The binder covers a patch of strands and adjoining loops on a flavin reductase family protein from an unclassified Microbacterium. It is a nanobody, and it meets this surface with both its CDR loops and its framework. All structures and outcomes described here are computed, and none has been measured.

Target sequence: MIAPDEFKSAFRLHPSGVALITANVGGTQVALTASSVSAVSAEPPLVMFSISVISSSADVLKRADAVIIHLLTAGNLDLAMLGAASGVDRFADETRWSRLPTGEPVFAEAGVWLRARIIHRIDAGGSTVFVAEAVDASVSDRSVDDDGLVYRNRAWHRIGIHSLADPARLAG

Starting nanobody: QVQLQESGGGLVQPGGSLRLSCAASGSLFGFLFVGWYRQPPGKQREWVATIDKQGNTGYADSVKGRFAISRDNAKNTVYLQMNDLKPEDTAVYYCNAALRGTTSWGQGTQVTVSS

The two are predicted to dock like this:
């Protein structure tokens, strides 16, 4: 069994997409930034993500029926930073979010979001893995043109035409 | 840019009724959902009700059974029917429309419930 620091060092170098996950249970709302969101299936439309059990949001997410998964682009860097900041009220700016009929807060400035109904919660060491079915989605035209947001080696990166890798140049 | 204008606020006695309107400057086409929020004196803004484009509705517990949200697409307007009003319903009421990639807020209308 490898040491926890060796494991963390290996994954620190692996680039991840960035999401903001929100939920509301009984009037208690949470928002947190996660780099663990993955598409699992298209038919049915399933996603997965994992949340550390020491996260202040973990207990609410384990009780939630559904979550909003905001798939962040480079223009949403401030949302990614908001959901990762310790000791702040992530909902303090009341103009940045609004509620679906089902009660979940949506940060609509994120041009891509999914409402996903949680179907499995799996304890996995120091984390809980969630599997959820996407039941509603929003994709804005602006998000198609925005650069991707990536987290790697403790830093935020944008991915787009400027970072295009051309396999033909390796053959050179 | 879509502009929202609330109207219908005013002074009403406990037990009375008011209907608030949120008129959009353009079509409701492209709205994902529209909601009403209120800010009581000295308190934070709170959610009241939301209606989506399919007509699904949701309400805060404090207003369930007394308030009804509805939309009229032909008039580009969302309504909040408020019945059995109580002093704690006193607030500035705001509407909000969520669109793809952005949101729009109205400027608010005052509702005062007092004898």
């Amino acid at each position: 069994m490898i040491a926890p620091d060796e494991f963390k060092s290996a994954f620190r170098l692996h680039p991840s997409g960035v999401a903001l996950i929100t939920a509301n249970v009984g009037g208690t709302q949470v928002a947190l930034t996660a780099s663990s969101v993955s598409a699992v299936s298209a038919e049915p439309p399933l996603v997965m993500f994992s949340i550390s059990v020491i996260s202040s949001s973990a207990d609410v997410l384990k009780r939630a029926d559904a979550v909003i998964i905001h798939l962040l682009t480079a223009g949403n860097l401030d949302l990614a930073m908001l959901g990762a900041a310790s000791g702040v009220d992530r909902f303090a700016d009341e103009t940045r979010w609004s509620r679906l009929p089902t009660g979940e807060p949506v940060f609509a400035e994120a041009g891509v979001w999914l409402r996903a109904r949680i179907i499995h919660r799996i304890d996995a060491g120091g984390s809980t893995v969630f599997v959820a079915e996407a039941v509603d989605a929003s994709v804005s035209d602006r998000s198609v043109d925005d650069d991707g947001l990536v987290y790697r080696n403790r830093a935020w990166h944008r991915i787009g035409i400027h970072s295009l890798a051309d396999p033909a140049r390796l053959a050179g | 840019q879509v502009q929202l204008q609330e109207s219908g606020g005013g002074l009403v006695q406990p037990g009375g009724s008011l209907r608030l309107s949120c008129a959009a400057s353009g079509s409701l086409f492209g709205f994902l959902f529209v909601g009403w929020y209120r800010q009581p004196p000295g308190k934070q803004r709170e959610w009241v009700a939301t209606i989506d484009k399919q007509g699904n509705t949701g309400y805060a517990d404090s207003v369930k059974g007394r308030f009804a949200i509805s939309r009229d697409n032909a008039k580009n307007t969302v309504y909040l029917q408020m019945n059995d009003l109580k002093p704690e319903d006193t607030a500035v009421y705001y509407c909000n429309a969520a669109l793809r990639g952005t949101t729009s807020w109205g400027q608010g209308t005052q509702v005062t419930v007092s004898s």

Numbering runs sequentially along each chain, without an antibody scheme. Every substitution is in the binder.

## Variant 1

Q: What do leucine 28 to isoleucine and threonine 103 to valine do? Leu28 has no steady contact, while Thr103 in CDR3 grazes target Thr95, Ser98 and Ala108.

A: Predicted binding is stronger, and this becomes the current lead. Val103 makes a backbone hydrogen bond with target Thr95 and rests against Thr95, Trp97 and Ser98. Ile28 still has no steady contact, so a snugger nonpolar fit at 103 is the likelier cause, though neither substitution is tested alone.

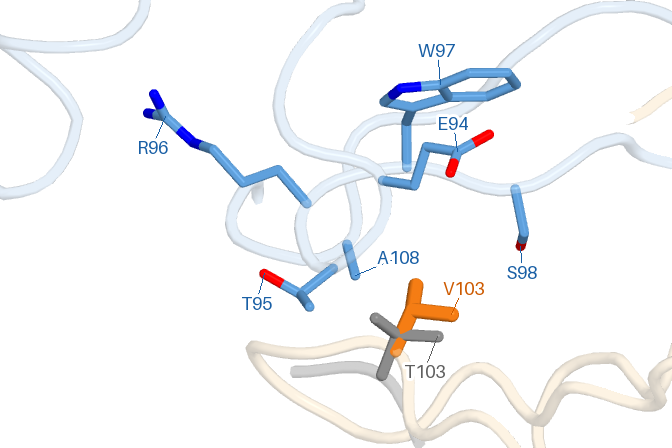
Threonine 103 to valine near target Thr95, Trp97 and Ser98, with the old side chain gray, the new one orange and target residues blue. Dashes in these pictures mark polar contacts in a single prediction; some don't hold up in repeat predictions, and the text doesn't count them.

## Variant 2

Q: Ala98 in CDR3 has no steady target contact. How does alanine 98 to phenylalanine fare?

A: It is expected to help and is carried forward. The ring lies against target Ser98, Val106, Phe107 and Ala108, probably covering a largely nonpolar patch that alanine is too short to reach.

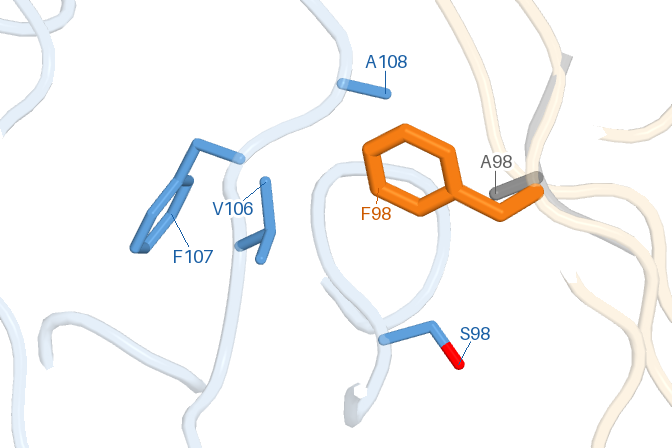
Alanine 98 to phenylalanine beside target Ser98, Val106, Phe107 and Ala108.

## Variant 3

Q: Thr50 in CDR2 hydrogen-bonds to the backbone of target Arg99 and touches Arg99, Leu100 and Pro101. What about threonine 50 to leucine?

A: Computed binding goes down sharply, and the binder cannot be placed reliably. Leucine is bulkier and lacks the hydroxyl, so crowding or the missing hydrogen bond could be responsible.

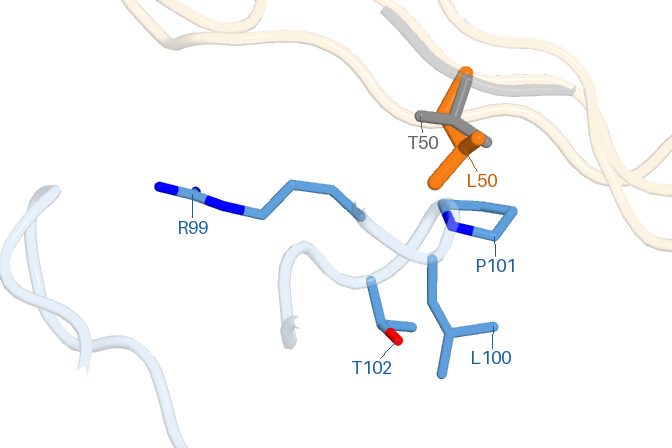
Threonine 50 to leucine near target Arg99, Leu100 and Pro101, overlaid on the earlier pose.

## Variant 4

Q: What follows from threonine 102 to tyrosine with valine 103 to histidine? Both old residues hydrogen-bond to the backbone of target Thr95, and Val103 also touches Trp97 and Ser98.

A: The pair comes out far behind in the prediction, with no dependable model of the complex. A polar ring may fit poorly in valine's place, but the two effects cannot be separated.

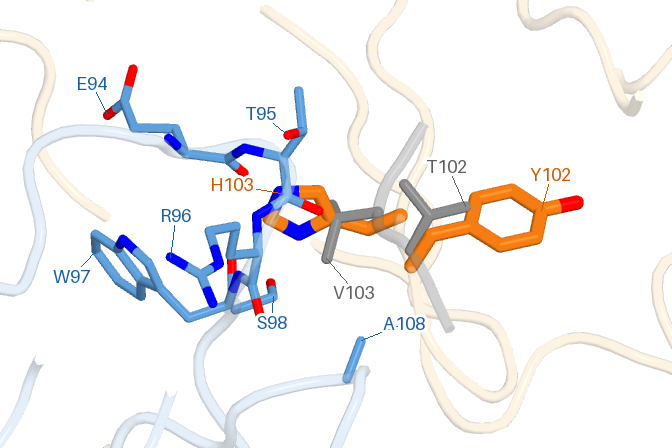
Valine 103 to histidine and threonine 102 to tyrosine near target Thr95 and Trp97, overlaid on the earlier pose.

## Variant 5

Q: How does threonine 50 to valine behave, given that Thr50 bonds to the target's Arg99 backbone?

A: Predicted binding is much weaker, and the placement is uncertain. Valine has nearly threonine's shape, with a methyl replacing the hydroxyl. That points to the hydrogen bond, more than size, as what matters here.

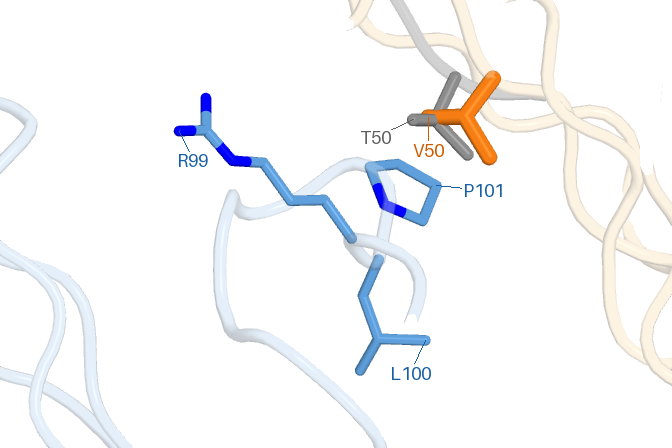
Threonine 50 to valine beside target Arg99, Leu100 and Pro101.

## Variant 6

Q: What happens with phenylalanine 33 to leucine, threonine 57 to methionine and valine 103 to tyrosine? Phe33 in CDR1 covers target Ser98, Arg99, Leu100 and Val106, Thr57 brushes Pro101, and Val103 sits against Thr95, Trp97 and Ser98.

A: Together they are expected to hurt badly, and no trustworthy pose emerges. Losing the ring at 33 and crowding position 103 are both plausible causes.

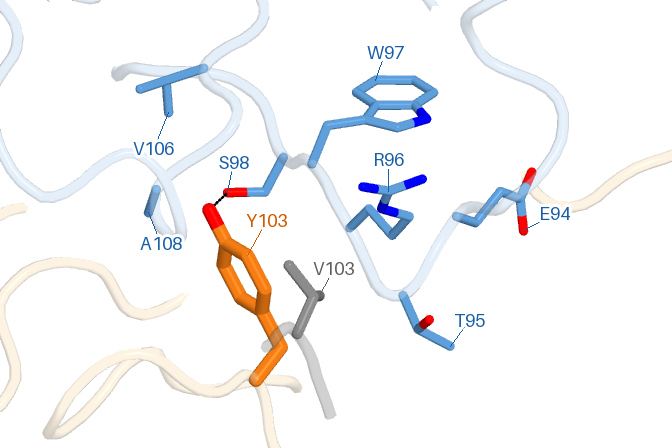
Valine 103 to tyrosine near target Thr95, Trp97 and Ser98.

## Variant 7

Q: Thr102 hydrogen-bonds to the target's Thr95 backbone. What does threonine 102 to leucine do?

A: Computed binding is essentially unchanged, and the current lead stays. Leu102 only skims target Thr95 and Ala108. Unlike the bond from Thr50, this one appears dispensable.

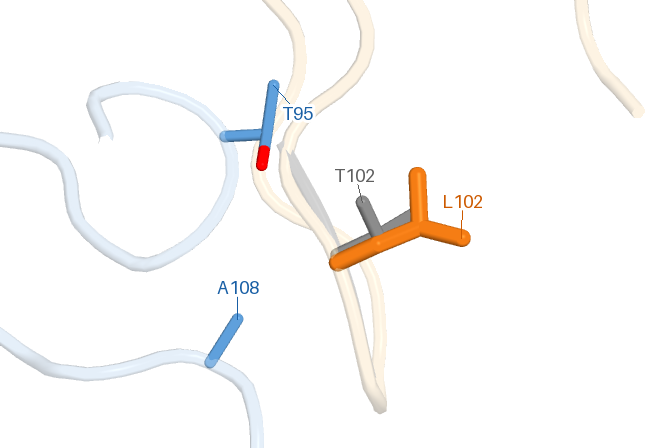
Threonine 102 to leucine beside target Thr95 and Ala108.

## Variant 8

Q: Leu99 grazes target Ala108, and Val103 touches Thr95, Trp97 and Ser98. What comes of leucine 99 to isoleucine with valine 103 to threonine?

A: Computed binding goes down steeply. Ile99 keeps the light contact, while Thr103 holds target Thr95 but leaves Trp97 and Ser98. Binder Tyr37 and Thr102 also lose hydrogen bonds. This supports a nonpolar preference at 103, although Ile99 may contribute.

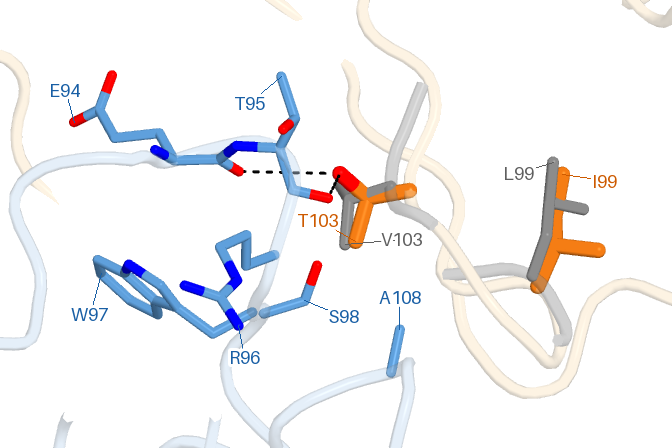
Valine 103 to threonine and leucine 99 to isoleucine near target Thr95, Trp97 and Ala108.

## Variant 9

Q: What about threonine 50 to glycine with glycine 101 to tyrosine? Thr50 bonds to target Arg99, and Gly101 in CDR3 pairs its backbone with target Ala108.

A: This variant comes out behind in the prediction. Tyr101 keeps the backbone bond, touches target Glu109 and Arg142, and hydrogen-bonds to Ser140. Gly50 retains only a faint contact with Pro101. Losing the threonine probably outweighs whatever the tyrosine adds.

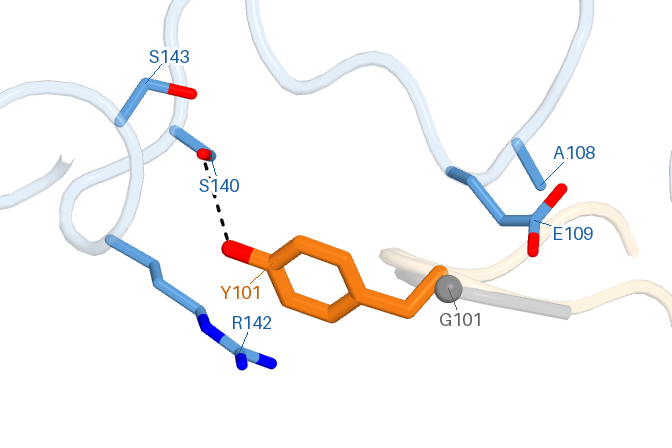
Glycine 101 to tyrosine near target Ala108, Glu109, Ser140 and Arg142.

## Variant 10

Q: How do leucine 32 to phenylalanine, phenylalanine 33 to tyrosine and phenylalanine 98 to alanine combine? Leu32 brushes target Ser138, while the rings at 33 and 98 both touch Ser98 and Val106.

A: Predicted binding is weaker. Phe32 finds no steady contact, Tyr33 shifts to target Leu100 and Pro101, and Ala98 hardly reaches Ser98. Binder Tyr37 and Asn96 lose their hydrogen bonds to that serine, and binder Arg100 nears the like-charged target Arg142. Undoing the gain of variant 2 likely explains part of the drop.

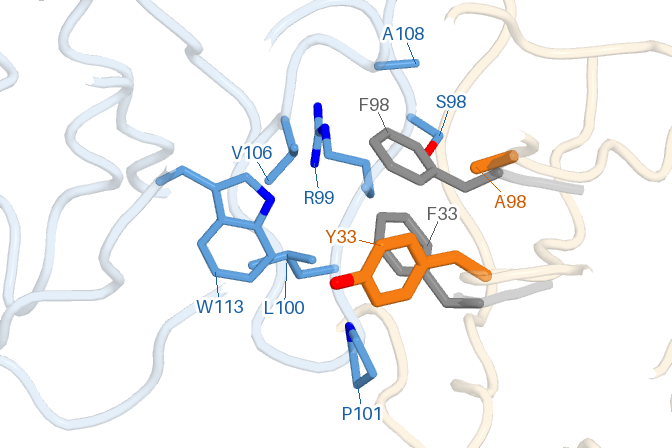
Phenylalanine 33 to tyrosine and phenylalanine 98 to alanine near target Ser98, Leu100, Pro101 and Val106.

## Variant 11

Q: What results from phenylalanine 31 to isoleucine, arginine 100 to proline and threonine 102 to arginine? Phe31 has no steady contact, Arg100 skims target Ala108, and Thr102 bonds to target Thr95.

A: Computed binding goes up, making this the current lead. The contacts do not explain why: Ile31 has no steady partner, Pro100 and Arg102 touch only lightly, and Val103 loses target Ser98. Proline might stiffen CDR3 or remove repulsion from target Arg142, but no substitution is isolated.

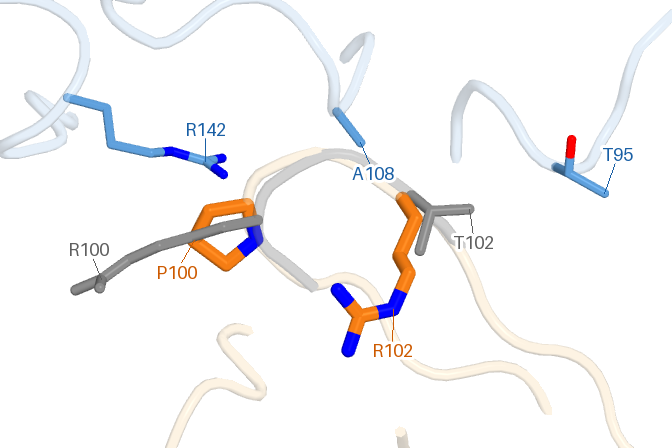
Arginine 100 to proline and threonine 102 to arginine near target Thr95, Ala108 and Arg142.

## Variant 12

Q: Thr57 grazes target Pro101, and Arg102 grazes Thr95 and Ala108. What do threonine 57 to isoleucine and arginine 102 to histidine do?

A: The prediction is about level, so neither is kept. Both new residues make the same light contacts as before, suggesting tolerant positions at the rim of the interface.

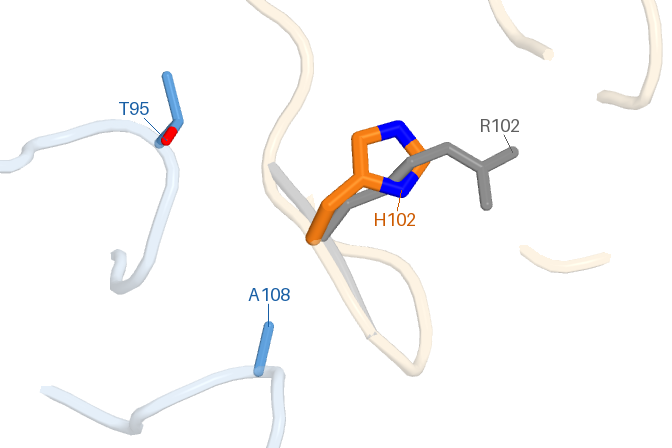
Arginine 102 to histidine beside target Thr95 and Ala108.

## Variant 13

Q: What about leucine 32 to glutamine, arginine 102 to tyrosine and valine 103 to histidine? Leu32 brushes target Ser138, Arg102 skims Thr95 and Ala108, and Val103 rests against Thr95 and Trp97.

A: Predicted binding is far weaker, despite new hydrogen bonds from Gln32 to target Ser138, Tyr102 to Ala108 and His103 to Ser98. Binder Tyr37 loses its own bond to Ser98, and Phe33 leaves target Arg99 and Val106. The added contacts may come at the expense of more valuable ones.

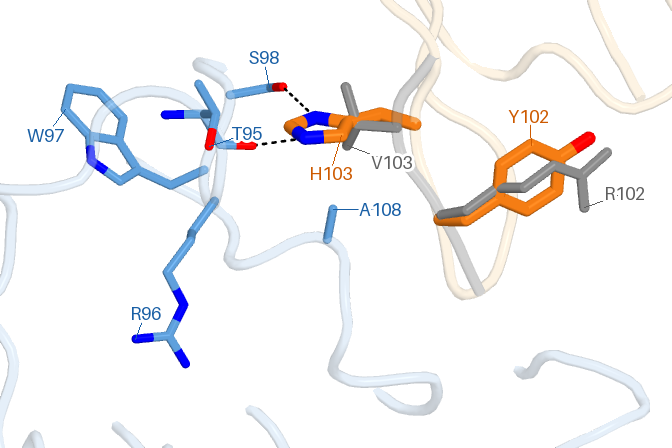
Valine 103 to histidine and arginine 102 to tyrosine near target Thr95, Trp97, Ser98 and Ala108, with the old binder overlaid on the new pose.

## Variant 14

Q: Gly58 in CDR2 lightly touches target Pro101, and Val103 lies against Thr95 and Trp97. How do glycine 58 to valine and valine 103 to glutamate fare?

A: They are expected to hurt severely, and the model settles on no reliable arrangement. A carboxylate near target Asp93 and Glu94 could be repelled, and Val58 could crowd Pro101.

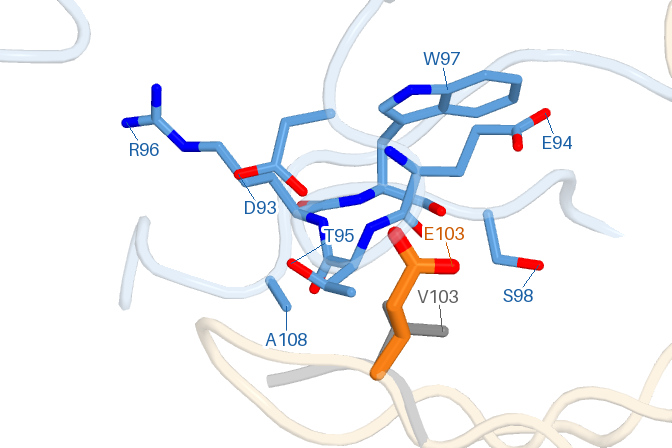
Valine 103 to glutamate near target Asp93, Glu94, Thr95 and Trp97, overlaid on the earlier pose.

## Variant 15

Q: What follows from arginine 102 to isoleucine with valine 103 to phenylalanine? Arg102 grazes target Thr95 and Ala108, while Val103 fits against Thr95 and Trp97.

A: The variant falls far behind in the prediction, with its position on the target unresolved. Since 102 accepts several side chains, the ring at 103 is the likelier cause: nonpolar, but probably too large.

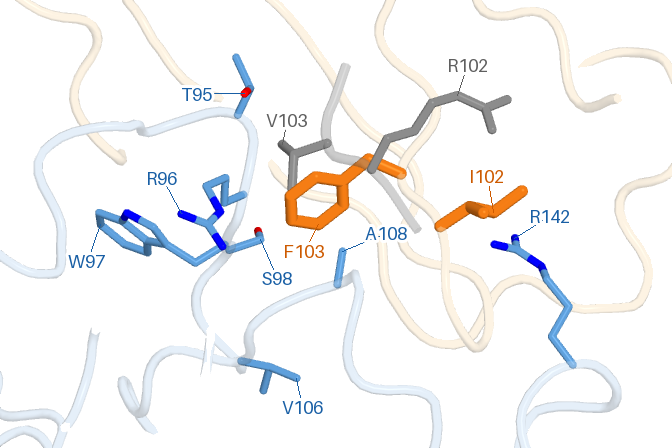
Valine 103 to phenylalanine and arginine 102 to isoleucine near target Thr95, Trp97 and Ala108.

## The final design

Variant 11 is the best overall, with a confidently modelled interface and much stronger predicted binding than the start. It carries Ile28, Ile31, Phe98, Pro100, Arg102 and Val103.

Final sequence: QVQLQESGGGLVQPGGSLRLSCAASGSIFGILFVGWYRQPPGKQREWVATIDKQGNTGYADSVKGRFAISRDNAKNTVYLQMNDLKPEDTAVYYCNAFLPGRVSWGQGTQVTVSS

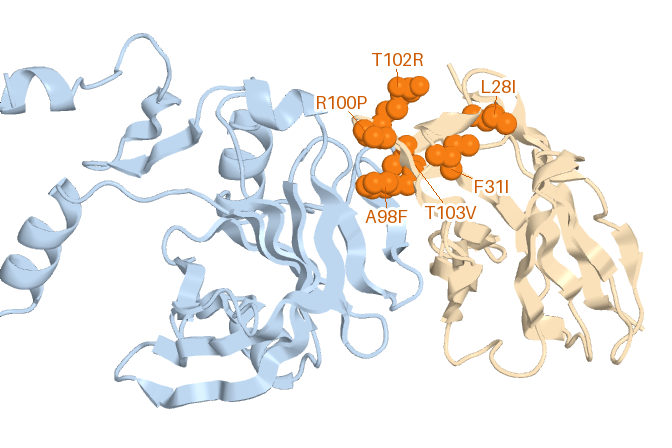
The final complex, with the target pale blue, the binder pale orange and side chains that differ from the start as orange spheres.

## What this target wants

The predictions favor a binder that covers the target from Glu94 to Pro101 and from Val106 to Ala108. They favor phenylalanine at binder 98, alongside Phe33, over the patch around target Val106. Binder 50 appears to need threonine's hydroxyl for the target's Arg99 backbone, and binder 103 a small nonpolar side chain, valine, against target Thr95 and Trp97.

Binder Gly101 and Val103 supply backbone hydrogen bonds. Tyr37 and Asn96 bond to target Ser98, Arg45 forms a salt bridge with target Glu94, and Trp47, Asp52 and Trp105 add contacts, though none of these six is varied.

Binder 102, and perhaps 57, leave room for variation. The predictions argue against removing the hydroxyl at 50, shrinking the ring at 98, or putting large, polar or charged residues at 103, although every change at 103 comes with other substitutions.